# Substitutions in a minibinder against N-acetylglutamate synthase

The target is a bacterial N-acetylglutamate synthase.

Target sequence: MAEFRIETPRLVLRDWRGEDWPPFFAGTNTPAVMRWLGGVMDQAAEDGARERLEGYARTHGHTFWAVERKADGAILGFCGLKKCNQAGGPLGDFEIGWRLREDAWGQGFAREAAEAAMAAGFEHFGAPHIVALTVDGNAASWGLMRRLGMERRADLDFANADFDPVSGRIIVYSITRAQWQAGRA

Starting binder, 65 residues: MSLFERLFLAKYGRALYREFLELEAEMTPEKREQIKHGIEQLDPEEQDQVLEGYAKMARKAAAER

A model of the two together, with the target as the first chain:
Amino acid sequence: MAEFRIETPRLVLRDWRGEDWPPFFAGTNTPAVMRWLGGVMDQAAEDGARERLEGYARTHGHTFWAVERKADGAILGFCGLKKCNQAGGPLGDFEIGWRLREDAWGQGFAREAAEAAMAAGFEHFGAPHIVALTVDGNAASWGLMRRLGMERRADLDFANADFDPVSGRIIVYSITRAQWQAGRA
Amino acid sequence: MSLFERLFLAKYGRALYREFLELEAEMTPEKREQIKHGIEQLDPEEQDQVLEGYAKMARKAAAER
Repeated sequence: MAEFRIETPRLVLRDWRGEDWPPFFAGTNTPAVMRWLGGVMDQAAEDGARERLEGYARTHGHTFWAVERKADGAILGFCGLKKCNQAGGPLGDFEIGWRLREDAWGQGFAREAAEAAMAAGFEHFGAPHIVALTVDGNAASWGLMRRLGMERRADLDFANADFDPVSGRIIVYSITRAQWQAGRA
Repeated sequence: MSLFERLFLAKYGRALYREFLELEAEMTPEKREQIKHGIEQLDPEEQDQVLEGYAKMARKAAAER
């Protein structure tokens, strides 16, 4: 049975394999990567994350996919699509998310992966629009959202103190299919 | 009755649902539609998580009044 996969010049976005998880958690479950995500996970939290991401693909046909670098086969993190499931947020909308290991930062990998996931959302999964969520302090994350052509949706901001204990505010960016199409040359 | 209303009432009861309605009254029409229709796009475990999140919001709002 064929796995879902997307190829880019340097990356493969694909369904998870059992052997992906140890290097994924070793690379991404660190203070630097988890800074804005509630901190380093314990084993139970890791097991839950694995179960949710693997199960999500079985149920929905998409997930936050494993990001594999072609040059060496390294698992850099994840990037992909889920339906937003946070109370107060844009429930049921396609949500794009990414998380890459620190030594993969600053090389354009997150943008390359996110552009591919976004294209899949619009062209393969029929998304009418895509949202992205972060906190105001995570400038690297919302900076990428802007570079992807997403617009700030302050009208959709919502509270989640579990992710931002200082402000409790989650900020939202979005892009419609029409906006995405217009931004392509 | 929307799926959200049915599930919320069954799990949390009428008193807390009335507190939720006070929150909903302050929402935009778009947000209200997201609650009613967006929850239908989620699996049951995700639905439970969303309901608990809104129950927490309703309890917090009630405590502040």

All structures and binding changes here are computed predictions, unconfirmed by measurement.

## Round 1: Q34M

If Q34M is made, binding is probably about the same. Binder Q34, in helix 3, rests against target P90. Methionine keeps that contact and also reaches target L156, but the added nonpolar packing brings no clear benefit. The starting design remains the template, the best design so far and the basis for the next round.

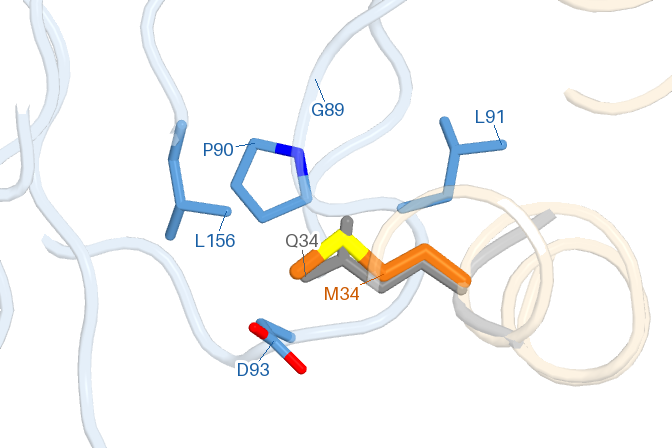
Q34M, with the old side chain in gray, the new one in orange and target residues, including P90 and L156, in blue. In every panel, a dashed line is a polar contact in that particular model; the description keeps to bonds found in a majority of the models.

## Round 2: G38I

As a result of G38I, predicted affinity drops sharply. Binder G38, in helix 3, only grazes target L91 and G92, and with isoleucine there the complex cannot be modelled reliably. A branched side chain probably has no room where glycine lets the helix approach closely. The template keeps G38.

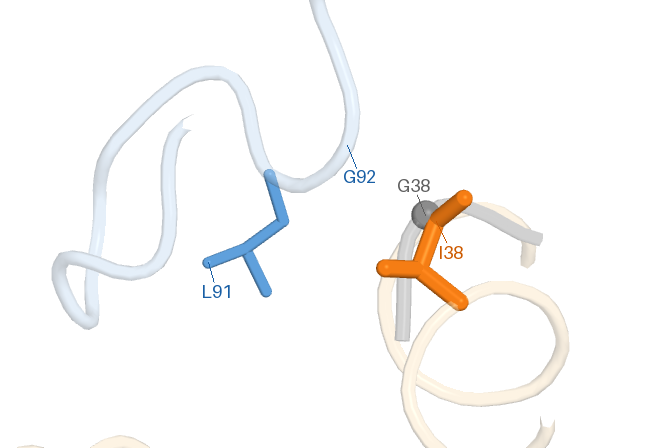
G38I beside target L91 and G92.

## Round 3: L42P

Swap in L42P and the binder is predicted to end up far weaker. Binder L42, in the loop between helices 3 and 4, lies against target K83 and N85. The variant has no dependable bound model. Proline restricts the backbone and lacks leucine's reach, so it may distort this connection. The substitution is dropped.

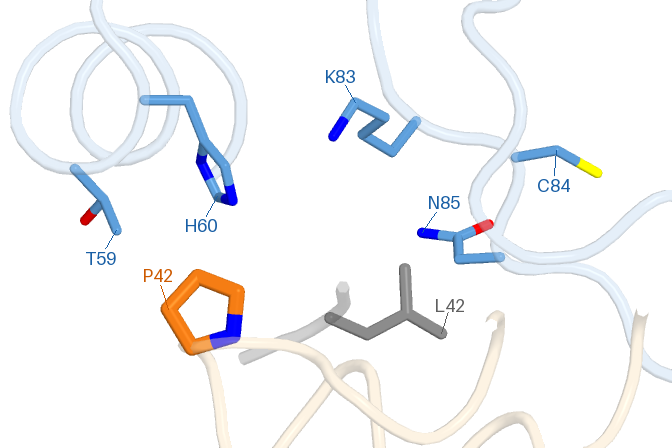
L42P overlaid on the earlier design's pose, near target H60, K83 and N85.

## Round 4: L16A/L21E

With L16A/L21E, binding probably improves. Both positions are in binder helix 2, and neither touches the target consistently before or after. Elsewhere, binder K31 gains a hydrogen bond to the target G89 backbone, and binder Q34 gains one to target D93. Binder E30 loses its salt bridge to target R153, along with its proximity to the like-charged D155.

The effect appears indirect, and neither substitution can be credited alone. This variant becomes the template.

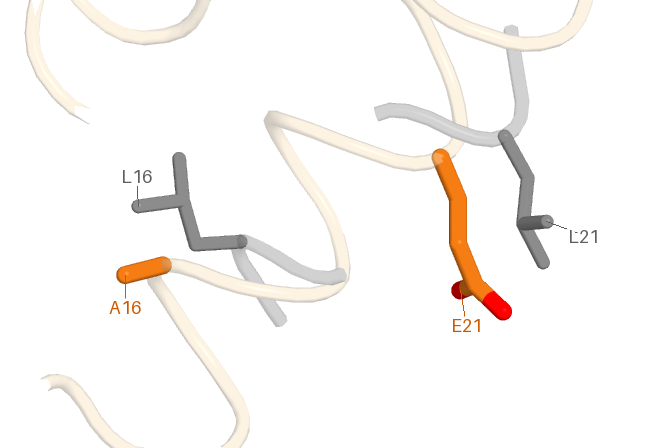
L16A/L21E, with no target residue close enough to draw.

## Round 5: E30R/Q49R

As a result of E30R/Q49R, computed affinity decreases. In binder helix 3, E30 has no stable contact, while R30 meets target L156 but sits near target R153. In helix 4, Q49 hydrogen-bonds to target N85 and its backbone, whereas R49 gives this up and approaches target R52. Binder K31 also loses its bond to target G89.

Each new arginine faces a positive charge, so repulsion is plausible at either site. Neither is kept.

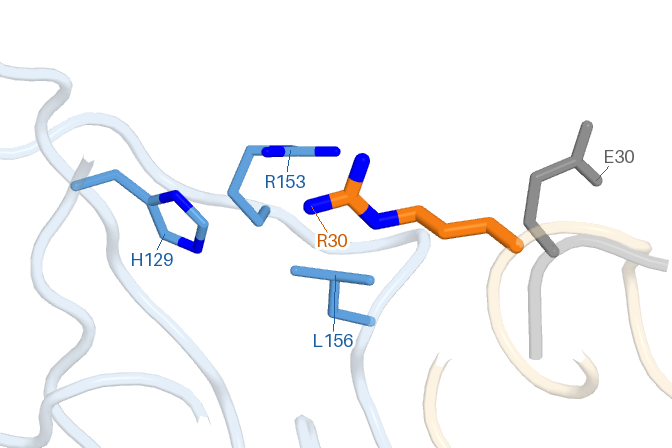
E30R near target H129, R153 and L156.

## Round 6: Q49M/Y54I

Swap in Q49M/Y54I and modelled binding ends up much weaker. In binder helix 4, M49 touches target N85 without glutamine's hydrogen bonds. I54 still meets target A87 but lacks tyrosine's packing and backbone hydrogen bond at target G88. The bond from binder K31 to target G89 disappears too.

Nonpolar side chains probably leave this target loop's polar groups unsatisfied, though each substitution's share is unknown. The template stands.

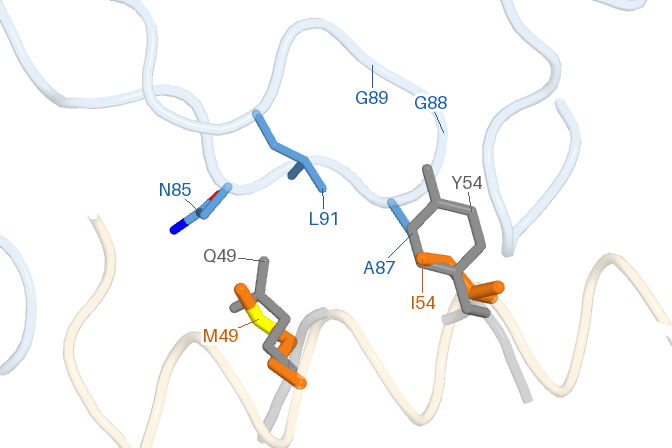
Q49M/Y54I along target N85, A87 and G88.

## Round 7: Q34M/V50I

If Q34M/V50I is made, binding is probably severely compromised. Binder M34 keeps target P90 and adds L156, but forfeits the hydrogen bond to D93. In helix 4, V50 sits against target N85 and L91, and the larger I50 also reaches Q86 and A87. Binder K31 again loses target G89.

Crowding by I50 is possible. However, Q34M was neutral only on a template lacking the D93 bond, so V50I cannot take all the blame. Both are dropped.

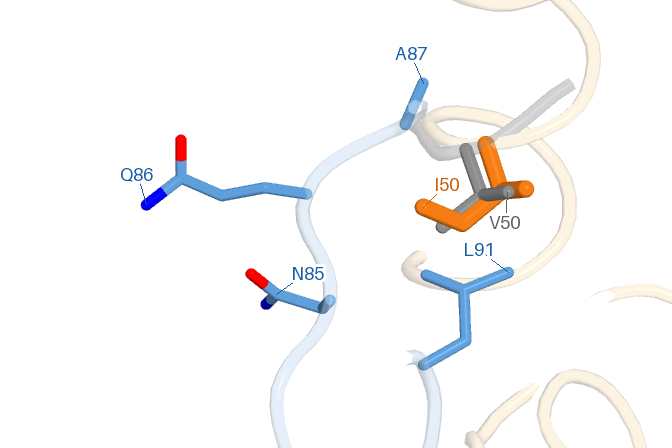
V50I among target N85, Q86, A87 and L91.

## Round 8: Q49F

As a result of Q49F, expected affinity falls. The binder's new ring lies against target N85 but cannot reproduce glutamine's hydrogen bonds to it. This lone substitution suggests that polar pairing at position 49 is worth more than nonpolar bulk. Q49 stays.

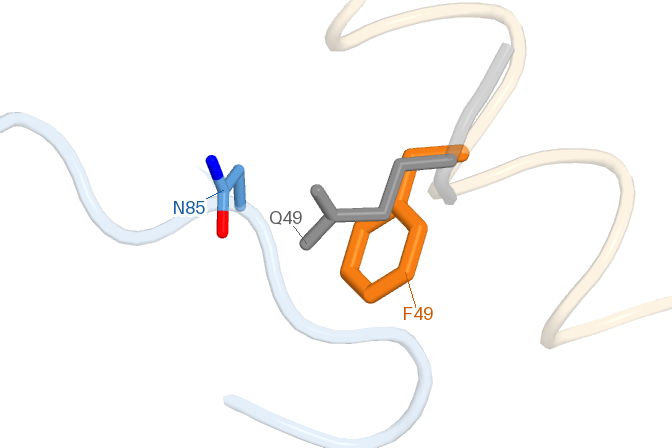
Q49F next to target N85.

## Round 9: E45D

Swap in E45D and the design is predicted to bind much like the template. Binder E45, in helix 4, only brushes target R52, and the shorter aspartate has no lasting contact. Binder D43 gains a hydrogen bond to target H60 without evident benefit. Position 45 seems peripheral, and the template is unchanged.

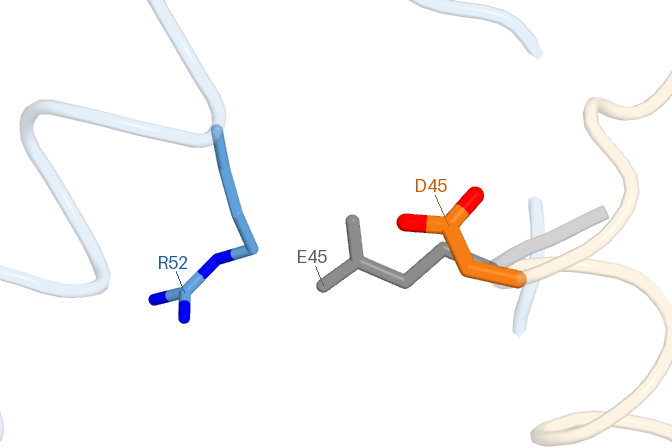
E45D with target R52.

## Round 10: Q34E

With Q34E, binding is probably compromised. Binder E34 still contacts target P90, but the hydrogen bond to target D93 gives way to neighboring negative charges. Glutamate is close to glutamine in size, so the likely causes are repulsion and the missing amide donor. Q34 stays.

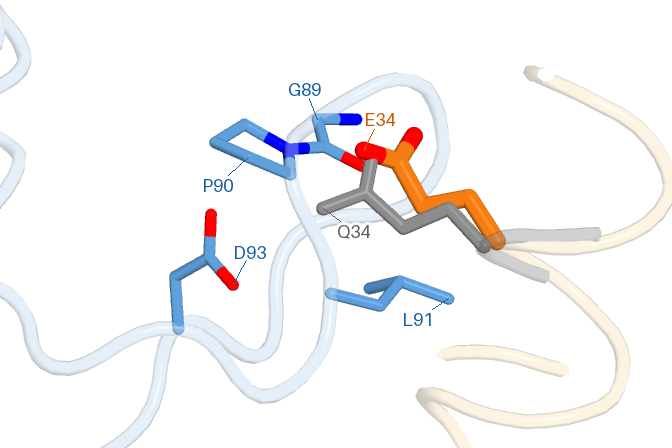
Q34E near target P90 and D93.

## Round 11: K31E/M57L

As a result of K31E/M57L, modelled affinity decreases. Binder K31, in helix 3, hydrogen-bonds to the backbone of target G88 and G89, while E31 makes no persistent contact. In helix 4, L57 keeps methionine's contact with target A87 and adds A161. Binder Q34 gains a bond to the target L91 backbone.

Glutamate cannot donate to backbone carbonyls as lysine does, which may explain the loss, but neither substitution is tested alone. The template stands.

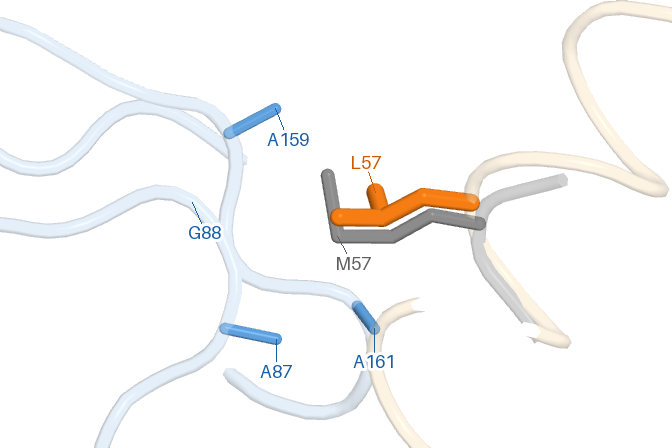
M57L near target A87 and A161.

## Round 12: Y54R

Swap in Y54R and the binder is expected to end up far weaker. Binder Y54 covers target A87 and G88 and hydrogen-bonds to the G88 backbone. The arginine variant cannot be placed with confidence, so its contacts are unknown. Alongside round 6, this suggests that the site favors a flat ring with a polar tip. Y54 stays.

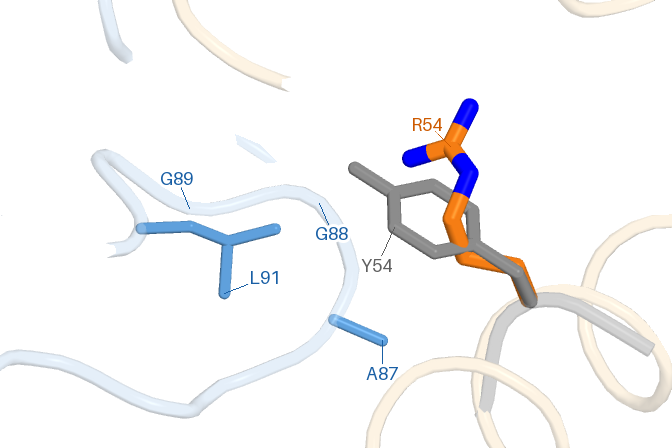
Y54R beside target A87, G88, G89 and L91.

## Round 13: Q34Y

If Q34Y is made, binding is probably improved. Binder Y34 retains the hydrogen bond to target D93 and spreads its packing from P90 to L91 and D93. Binder E30 regains its salt bridge to target R153 and touches L156, though it again lies near D155. Binder K31 loses its bonds to target G88 and G89.

Tyrosine plausibly helps by combining broad packing with a donor for D93, which methionine and glutamate lack. This variant becomes the template.

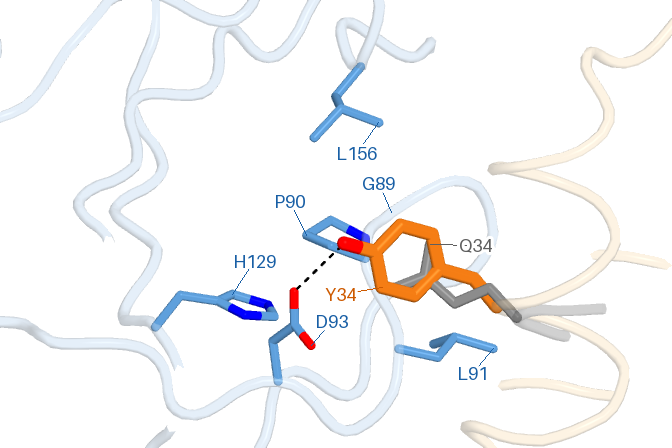
Q34Y with target P90, L91 and D93.

## Round 14: E30I/I39F

As a result of E30I/I39F, predicted affinity increases. In binder helix 3, I30 keeps the contact with target L156 while shedding both the R153 salt bridge and the like-charge pairing with D155. Binder I39 only skims target L91, whereas F39 settles against it. Binder K56 gains a salt bridge to target D162.

A better nonpolar fit to these target leucines may explain the gain, although the contributions are not separated. Both substitutions enter the template.

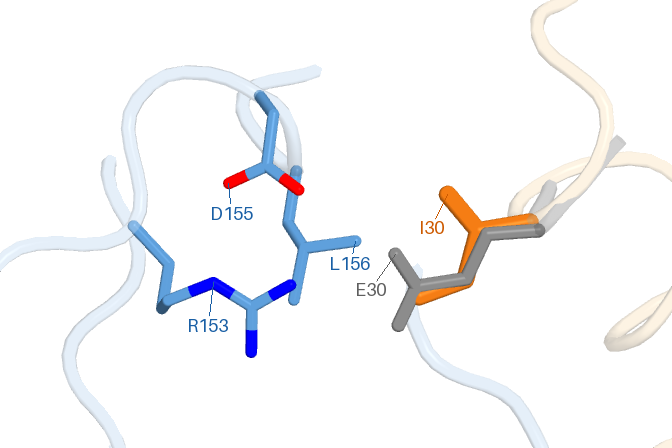
E30I near target R153, D155 and L156.

## Round 15: Q41E

Swap in Q41E and computed binding ends up about level with the template. Binder position 41, in helix 3, contacts target G92 either way, and glutamate adds a salt bridge to target K83. The cost of drawing charges out of water may offset their attraction. Q41 stays.

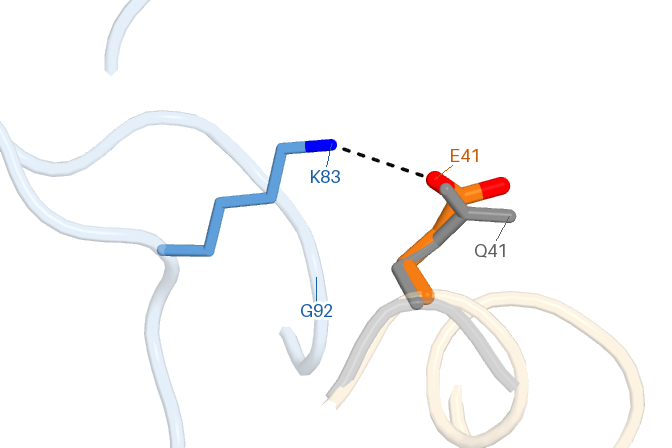
Q41E beside target K83 and G92.

## Round 16: F39A/E46L

With F39A/E46L, binding is probably greatly weakened. Binder A39 scarcely reaches target L91. In helix 4, L46 touches target Y56 and N85 but loses glutamate's hydrogen bond to N85. Binder V50 also loses target A87.

New contacts from binder Y34, L42 and Q49 to target L156, K83 and N85, respectively, do not compensate. The missing ring, the missing hydrogen bond or both could be responsible. Neither substitution is kept.

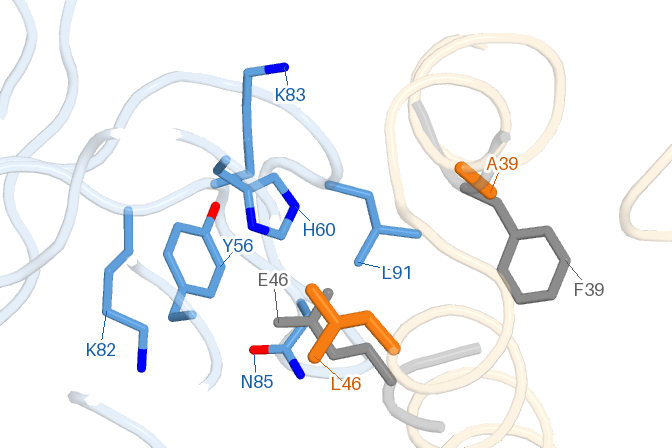
F39A/E46L with target Y56, N85 and L91.

## The resulting design: L16A/L21E/E30I/Q34Y/I39F

The best design overall is the template from round 14. It is predicted to bind far better than the start, with a confidently modelled interface.

Final sequence: MSLFERLFLAKYGRAAYREFEELEAEMTPIKREYIKHGFEQLDPEEQDQVLEGYAKMARKAAAER

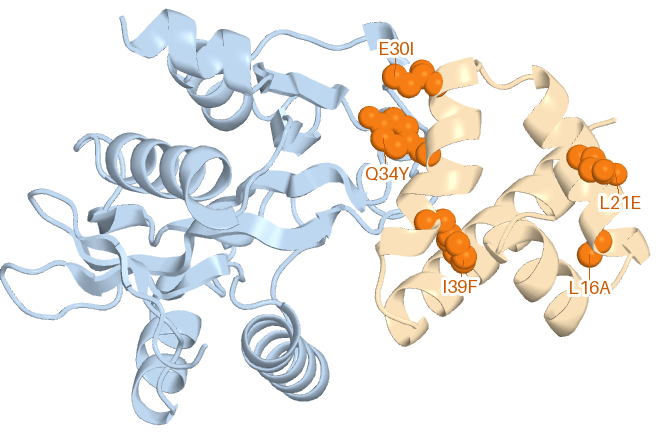
The whole final complex, with the target in pale blue, the binder in pale orange and side chains that differ from the start as orange spheres.

## What this target wants from a binder

The predictions favor binder helices 3 and 4 gripping the target stretch from N85 to D93 through both packing and hydrogen bonds. In helix 3, tyrosine is the best residue tried at position 34, covering target P90 and L91 while bonding to D93. Nonpolar I30 and F39, favored as a pair, meet target L156 and L91. Binder K31 ends up against target L156, donating to the D157 backbone. Position 38 appears to need a very small residue, and loop position 42 prefers leucine to proline.

In helix 4, the models favor polar E46 and Q49 as partners for target N85, a compact V50, and the ring and hydroxyl of Y54 at target A87 and G88. Binder K56 and M57 add contacts with target D162 and A87. Away from the interface, L16A/L21E also helps predicted binding.

The predictions argue against bulk at binder position 38, proline at 42, like charges facing target R52, D93 or R153, and trading hydrogen bonds to the target loop for nonpolar contact. An extra contact alone, even a salt bridge, need not improve modelled affinity.